# Nanobody substitutions at the surface of V-type ATP synthase subunit F

A protein surface that mixes nonpolar side chains, charged groups and exposed backbone poses a chemical problem: a binder must displace water from the greasy parts while finding partners for the polar groups it buries. Here a nanobody (VHH) faced such a site on V-type ATP synthase subunit F from Planctomycetota.

Target sequence: MEGKAAVLGSADFVMPFAALGLDTFPTESDAEQVQENATSILKQKYALVVVAENIARSAQVVFETTQKKATPCVVVVPFTTEPEGIATESLGTMLRMATGINILKN

Starting nanobody: QVQLQESGGGLVQPGGSLRLSCAASGFTFDYDDEYWVRQAPEKGLEWVSTIESKGGRKYYKDSVKGRFTVSRDNAKNTLYLQMNSLKPEDAAQYYCAKAKRKNGALKLTSDSRGQGTQVTVSS

Structure prediction before any mutation:
């Protein structure tokens, strides 16, 4: 499971990452649904979890239970209603490193 | 289990059109999402378009919106990508891919990408 990455966010946010072979968890923004998905992510033992900023507070409730563990590494990505994003190239580079690992696991 | 065969590529002039097909064979699976991705020389894999199997919602990379249309023929288990107003930057090897939800995650199926079909755009 080492090197496995998950992406948590709205469908529009996660769809490009799903196409690149990352495991994605599309969710509505309500806290209950976000927390259900975050709990499932923890049970599946990902090394890296990328979380869209607009749902990060709800997800943090779940991910804080692992604060003393080495994994998962949880990264919150800024998210706006306009998908201009922050440094798209930087985020893309980080995810390509993780995607390269997942893509090779056919 | 599933074998995917992309077809329909070729050489076109800028502004031209091509229609790509992705035929699936092997065991029948219920897929949640179907994708077109592409890879140009010196570049990594790039997402192009997605169609959801439930509800038929379609998503496009910004640079192809209005020019490309994804569609599916469920009776033939075939995915299509209609590409109009082709530009040199669209030249790439095009692949289809299929994904299914497992344990809440949207995951690509095993062997979920064929050998691809080449699209070349030049004058």
């Amino acid at each position: 499971m080492e090197g496995k990455a998950a992406v948590l966010g709205s469908a529009d946010f996660v769809m490009p990452f799903a196409a690149l072979g990352l495991d994605t968890f599309p969710t509505e923004s309500d806290a209950e649904q976000v927390q259900e998905n975050a709990t499932s992510i923890l049970k599946q033992k990902y090394a890296l979890v990328v979380v869209a900023e607009n749902i990060a507070r709800s997800a943090q409730v779940v991910f804080e239970t692992t604060q003393k563990k080495a994994t998962p590494c949880v990264v919150v990505v800024p998210f706006t209603t306009e998908p201009e994003g922050i440094a798209t190239e930087s985020l893309g580079t980080m995810l390509r490193m993780a995607t390269g690992i997942n893509i090779l696991k056919n | 289990q599933v074998q995917l065969q992309e077809s329909g590529g070729g050489l076109v002039q800028p502004g031209g059109s091509l229609r790509l097909s992705c035929a699936a064979s092997g065991f029948t699976f219920d897929y949640d999402d179907e994708y077109w991705v592409r890879q140009a020389p010196e570049k990594g894999l790039e997402w192009v378009s997605t169609i959801e199997s439930k509800g038929g919602r379609k998503y496009y990379k910004d640079s192809v919106k209005g020019r490309f249309t994804v569609s599916r023929d469920n009776a033939k288990n075939t995915l299509y990508l209609q590409m109009n107003s082709l530009k040199p930057e669209d030249a790439a090897q095009y692949y289809c891919a299929k994904a299914k939800r497992k344990n809440g995650a949207l995951k690509l199926t095993s062997d979920s990408r064929g050998q691809g079909t080449q699209v070349t755009v030049s004058s």

All structures and outcomes were computed, not measured, with each binding change reflecting how a structure prediction model scored the interface. Each mutant was compared with the parent sequence, meaning the best design up to that point. Residues are numbered sequentially along each chain, without an antibody numbering scheme.

## 1. Y59Q

The predicted effect of Y59Q, in the binder's CDR2 loop, was negative. Glutamine kept hydrogen-bonding capacity but gave up the aromatic ring. Neither this mutant nor the starting nanobody could be placed reliably on the target, so no particular contact explained the decline.

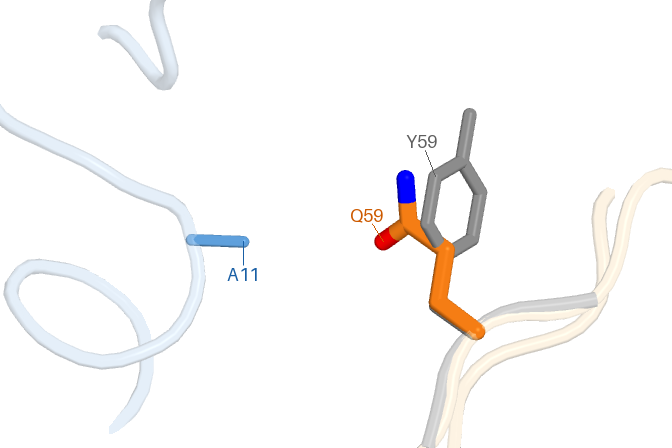
Y59Q near target Ala11, with the old binder laid onto the new pose, the old side chain in gray, the new one in orange and the target residue in blue. Here and below, any dashes link polar atoms that lie close in one sampled model; the text goes by what most predictions agree on, which may be fewer bonds.

## 2. Y59M

Y59M was disfavored by the calculation. Methionine offered a flexible, nonpolar side chain, and the binding geometry remained uncertain. Since a polar and a nonpolar replacement had both fallen short, tyrosine's shape may have mattered at this position.

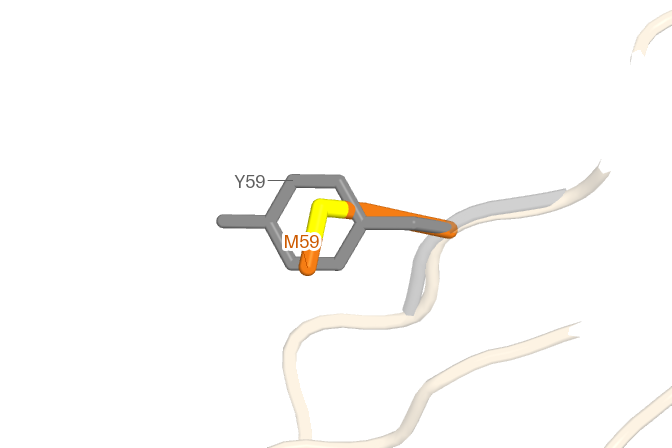
Y59M, with the old binder laid onto the new pose and no target residue close enough to draw.

## 3. N103D and L106P

The CDR3 pair N103D and L106P was predicted to weaken binding. Aspartate added a negative charge, while proline restricted the backbone and removed its amide hydrogen. Without a dependable model of the complex, the cost could not be traced to either substitution.

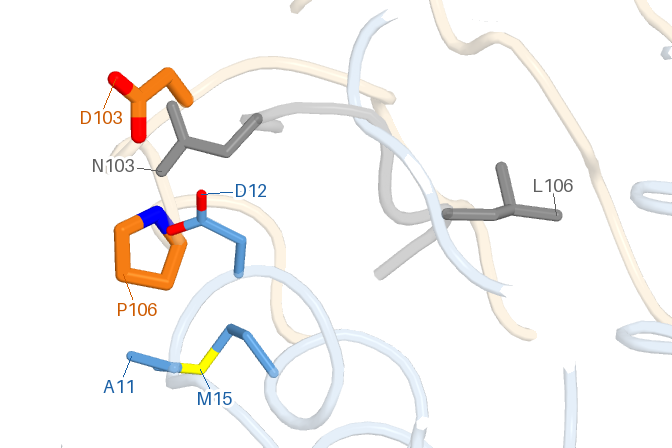
L106P and N103D with target Ala11, Asp12 and Met15, the old binder laid onto the new pose.

## 4. T50I and N103F

Combining T50I in CDR2 with N103F in CDR3 gave a mutant that was inferior by the score. Both substitutions replaced polar side chains with hydrophobic ones, yet the added nonpolar surface did not settle the nanobody into a clear orientation.

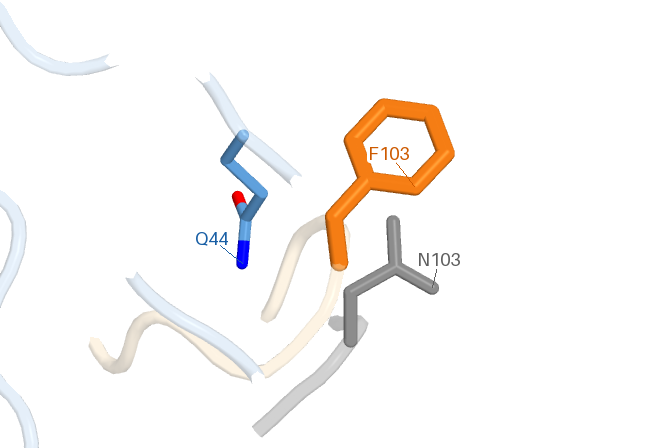
N103F beside target Gln44.

## 5. A105W

The calculation disfavored A105W in CDR3. A methyl group became a bulky indole, which needs far more room. The placement was too uncertain to show whether crowding was responsible.

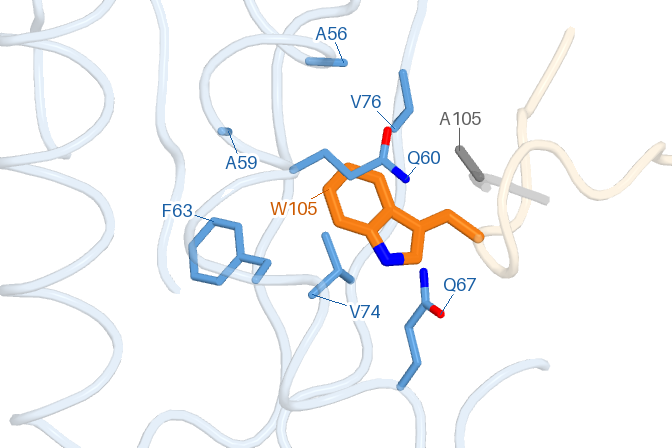
A105W with target residues including Gln60, Phe63 and Val74, the old binder laid onto the new pose.

## 6. T50F and Y59L

Together, the CDR2 substitutions T50F and Y59L were about neutral by the score, and the parent sequence was retained. One position gained an aromatic ring as the other lost one. The complex remained poorly defined, and the result could have reflected either two small effects or two opposing ones.

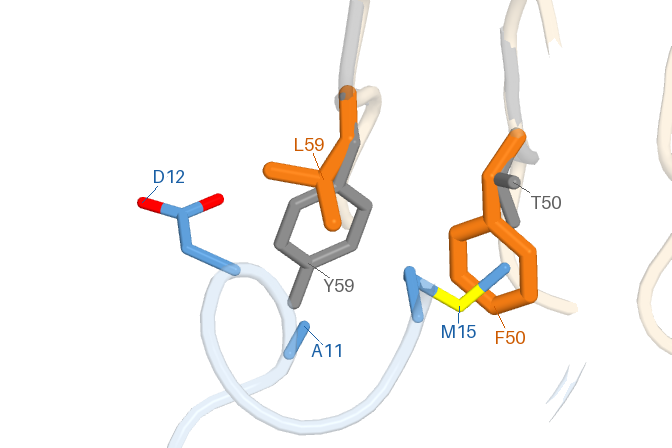
Y59L and T50F with target Ala11, Asp12 and Met15, the old binder laid onto the new pose.

## 7. R101M and G104Y

R101M with G104Y had a negative predicted effect. CDR3 lost a positive charge and exchanged a flexible glycine for a large aromatic residue. No trustworthy contacts were available to explain the result.

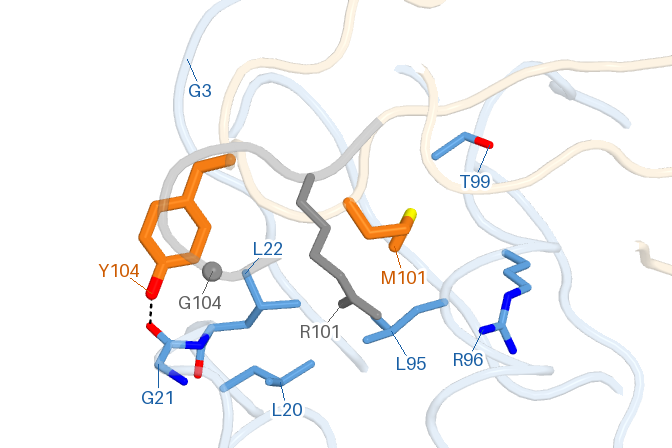
G104Y and R101M with target residues including Leu20, Leu22 and Arg96, the old binder laid onto the new pose.

## 8. A105Y

The A105Y mutant was inferior by the score. Like tryptophan, tyrosine put a large ring at this CDR3 position without producing a reliable binding mode. The starting nanobody remained the parent sequence.

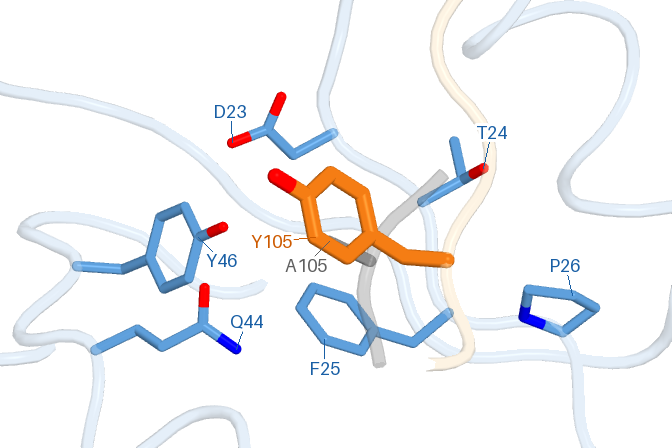
A105Y among target Asp23, Thr24, Phe25, Pro26, Gln44 and Tyr46.

## 9. Y35F

Y35F, in CDR1, was predicted to strengthen binding greatly and was carried forward. The nanobody now adopted a well-defined position, with its Phe35 resting against Met15, Ala18 and Ala19 on a target helix.

The substitution removed only a hydroxyl group. Burying a hydroxyl is costly unless a new hydrogen bond replaces those it made with water, and these three target side chains offered no good partner. Phenylalanine probably supplied the ring's packing without that penalty, although the earlier complex was too uncertain for a direct comparison.

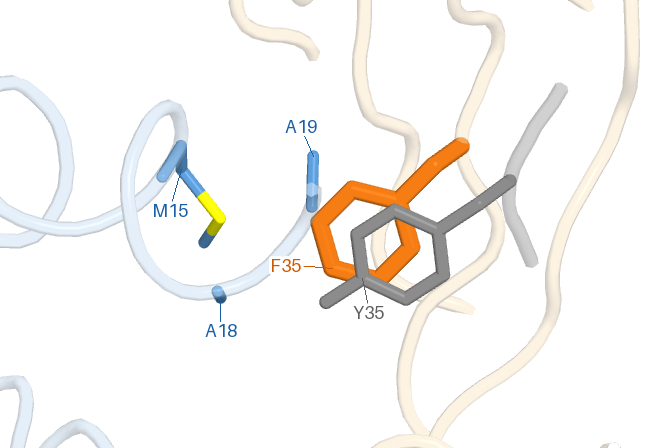
Y35F with target Met15, Ala18 and Ala19.

## 10. N103D and K107R

The predicted effect of N103D with K107R was positive, and both CDR3 substitutions entered the parent sequence. Binder Asp103 kept the backbone hydrogen bonds that asparagine had made to target Ser40 and Gln44. Binder Arg107, like the lysine before it, lay against target Asp23 and formed a salt bridge with it. It also gained hydrogen bonds to target Gln44 and Tyr46, while approaching the like charge of target Lys4.

Arginine's broad guanidinium group can serve several partners at once, which may have outweighed that repulsion. The pairing, however, left each substitution's contribution unresolved.

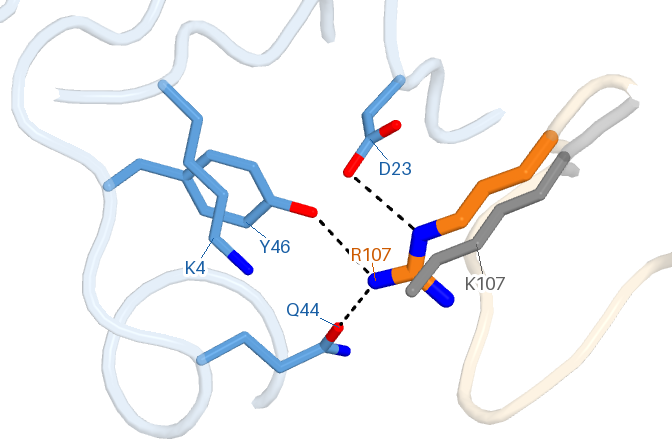
K107R with target Lys4, Asp23, Gln44 and Tyr46.

## 11. T50I and D103T

T50I with D103T was strongly disfavored by the calculation. Binder Thr50 had touched target Met15, whereas isoleucine made no consistent contact. Binder Thr103 lost the backbone hydrogen bonds to target Ser40 and Gln44 and only grazed the latter.

The nanobody also shifted. Its Ala105 gained contact with target Asp23, and its Leu108 formed a main-chain hydrogen bond with target Ala18. Meanwhile, binder Phe35 and Tyr59 lost their packing against target Met15 and Ala11, respectively, and binder Arg107 lost its hydrogen bond to target Gln44. The gains apparently did not repay these losses.

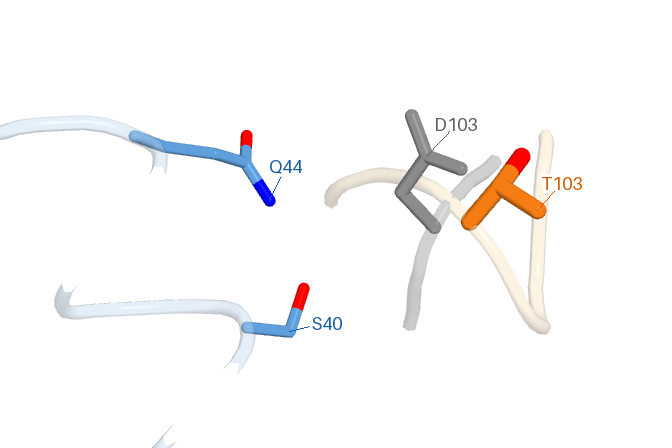
D103T with target Ser40 and Gln44.

## 12. A105K and R107K

The mutant carrying A105K and R107K was superior by the score and became the parent sequence. Binder Ala105 had rested on target Phe25. Lysine preserved that contact and added packing and a salt bridge with target Asp23, plausibly because its hydrocarbon stem and charged tip suited neighboring aromatic and acidic residues.

Binder position 107, restored to lysine, kept its own salt bridge to Asp23. It gave up the hydrogen bonds to target Gln44 and Tyr46, gained one to the backbone of target Gly21, and no longer sat close to target Lys4. Elsewhere, binder Val37 met target Ala19, and binder Asp103 lost its backbone bond to Gln44. Neither substitution could be credited alone.

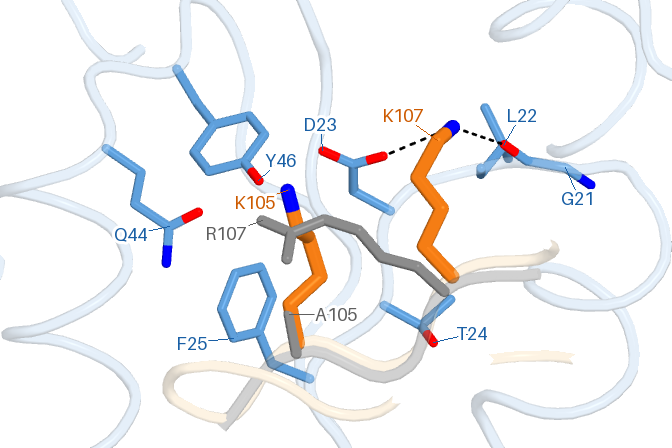
R107K and A105K with target residues including Gly21, Asp23, Phe25, Gln44 and Tyr46.

## 13. T50L and G104M

T50L with G104M was predicted to weaken binding substantially. Leucine maintained the contact between binder position 50 and target Met15. Binder Gly104 had lightly brushed target Thr24, Phe25, Pro26 and Asn37, while methionine pressed against target Glu36 and Asn37. Binder Tyr59 also lost contact with target Asp12. The loop may have needed glycine's small size or flexibility, though leucine could have shared the cost.

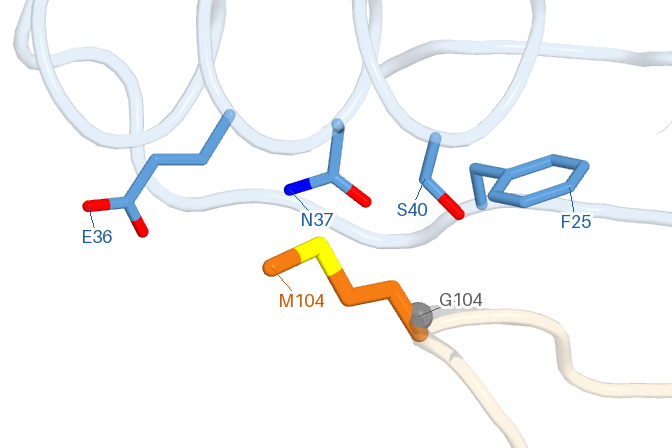
G104M with target Phe25, Glu36, Asn37 and Ser40.

## 14. R101P and G104S

A large negative predicted effect followed R101P and G104S. Binder Arg101 had only skimmed target Met15 and Pro26, and the contacts of binder Gly104 had been similarly light, yet the mutant could no longer be positioned reliably. Both substitutions narrowed the available backbone angles, so they may have disturbed the shape of CDR3.

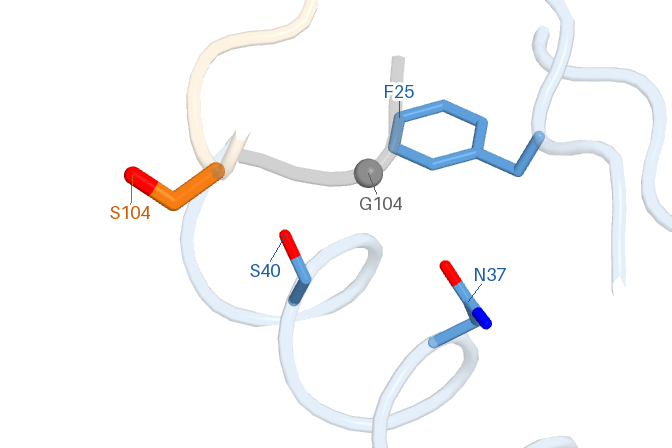
G104S with target Phe25, Asn37 and Ser40, the mutant laid onto the pose of the parent sequence.

## 15. R101T

R101T alone was far inferior by the score. Threonine lacked even arginine's glancing contacts with target Met15 and Pro26, and binder Val37 lost its packing against target Ala19. These modest changes did not readily explain so large a drop. Arginine may have supported the loop's conformation or contributed through its charge.

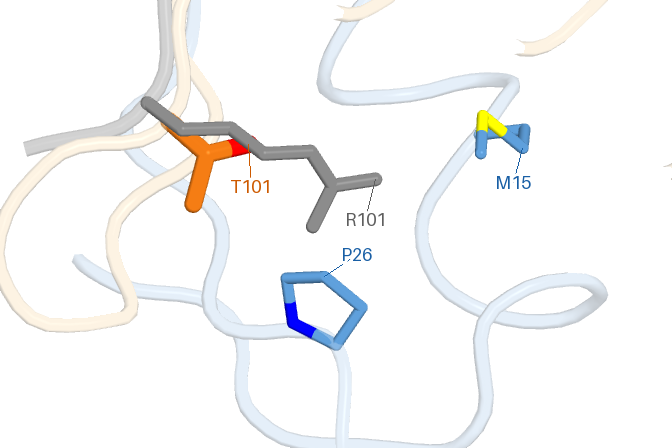
R101T with target Met15 and Pro26.

## 16. Y59W and D103P

The calculation heavily disfavored Y59W with D103P. Binder Trp59 covered the same target residues as tyrosine had: Ala11, Asp12 and Met15. At binder position 103, the backbone hydrogen bond to target Ser40 gave way to a faint contact. Proline's rigid ring and missing amide hydrogen offered a plausible explanation, but a penalty from the larger tryptophan could not be excluded.

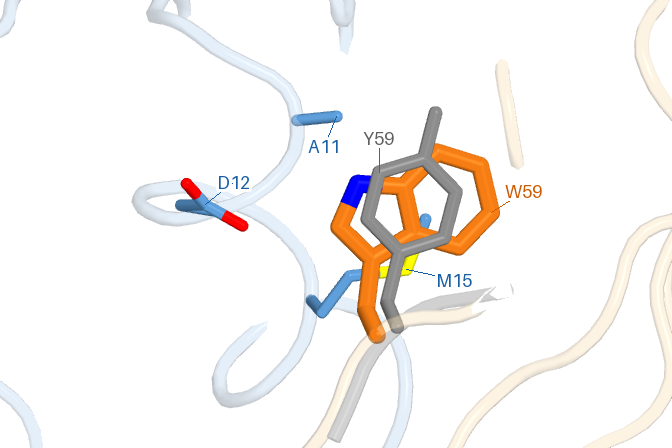
Y59W with target Ala11, Asp12 and Met15.

## 17. K105Y

K105Y was predicted to weaken binding sharply. It removed the binder lysine that had lain against target Phe25 and paired with target Asp23, and the modelled complex became unreliable. Charge loss was probably only part of the reason, since alanine here had been compatible with a well-defined complex. Together with A105W and A105Y, the result suggested that large rings fitted this position poorly.

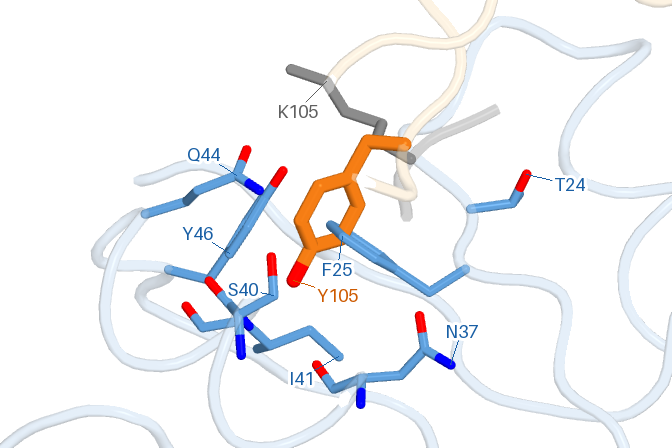
K105Y with target residues including Phe25, Ile41, Gln44 and Tyr46, the mutant laid onto the pose of the parent sequence.

## 18. Y59K and G104D

For Y59K with G104D, the predicted effect was strongly negative. The binder lost the ring that had covered target Ala11, Asp12 and Met15, and gained a carboxylate where glycine had approached target Phe25 and Pro26. Either new charge might have been costly beside nonpolar surface, but the mutant's placement was too doubtful to tell.

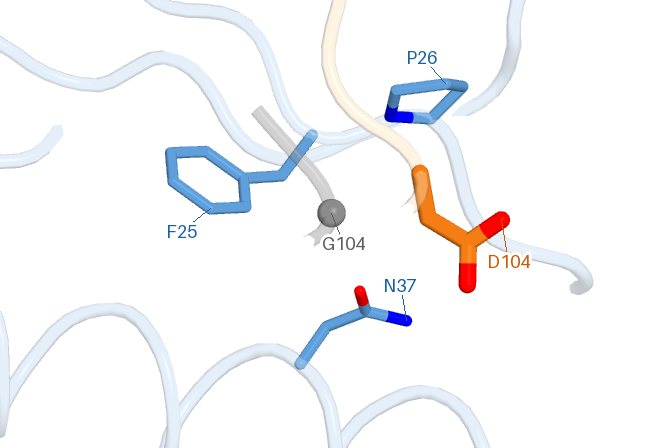
G104D with target Phe25, Pro26 and Asn37.

## 19. T50Q and L106F

T50Q with L106F was markedly inferior by the score, leaving the parent sequence unchanged. Binder Thr50 and Leu106 had both touched target Met15. Leu106 had also rested on target Pro26 and bonded through its backbone to Thr24 in a target strand. The mutant had no dependable binding mode. Either larger side chain may have crowded Met15 and disrupted the nearby backbone pairing.

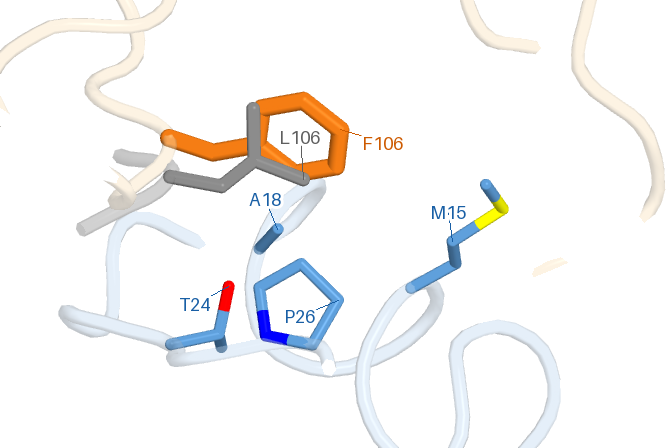
L106F with target Met15, Ala18, Thr24 and Pro26.

## The best-ranked design

Mutant 12 ranked highest, far above the starting nanobody, and its interface was predicted with confidence. It carried Y35F, N103D and A105K, with position 107 back at its original lysine.

Final sequence: QVQLQESGGGLVQPGGSLRLSCAASGFTFDYDDEFWVRQAPEKGLEWVSTIESKGGRKYYKDSVKGRFTVSRDNAKNTLYLQMNSLKPEDAAQYYCAKAKRKDGKLKLTSDSRGQGTQVTVSS

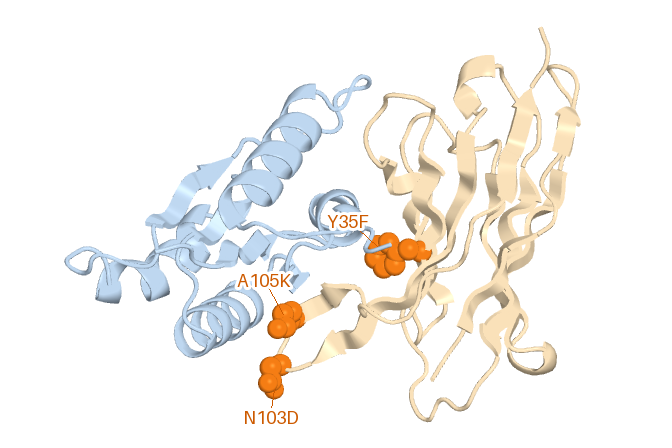
The whole final complex, with the target in pale blue, the binder in pale orange and the side chains that differ from the start as orange spheres.

## What the predictions favored

The predictions favored a largely nonpolar face against the target helix bearing Met15, Ala18 and Ala19. The clearest evidence was the preference for phenylalanine over tyrosine at binder position 35. Binder Thr50, Tyr59 and Leu108 extended this face, as did framework residues Val37, Leu45 and Trp47. Leu108 and the framework residues were never varied.

In CDR3, the favored arrangement placed binder Lys105 and Lys107 around target Asp23, paired the backbone of binder Leu106 with target Thr24, and bonded the backbone of binder Asp103 to target Ser40. Arginine was preferred at binder position 101 despite its light contacts.

Single substitutions in the binder argued against a ring hydroxyl at 35, glutamine or methionine at 59, threonine at 101 and large aromatics at 105. Paired substitutions argued more tentatively against enlarging Thr50, replacing Gly104 or Leu106, or putting proline into CDR3. Overall, the calculation favored close nonpolar packing on the helix, positive charge beside the target's aspartate, and a loop able to keep its backbone hydrogen bonds.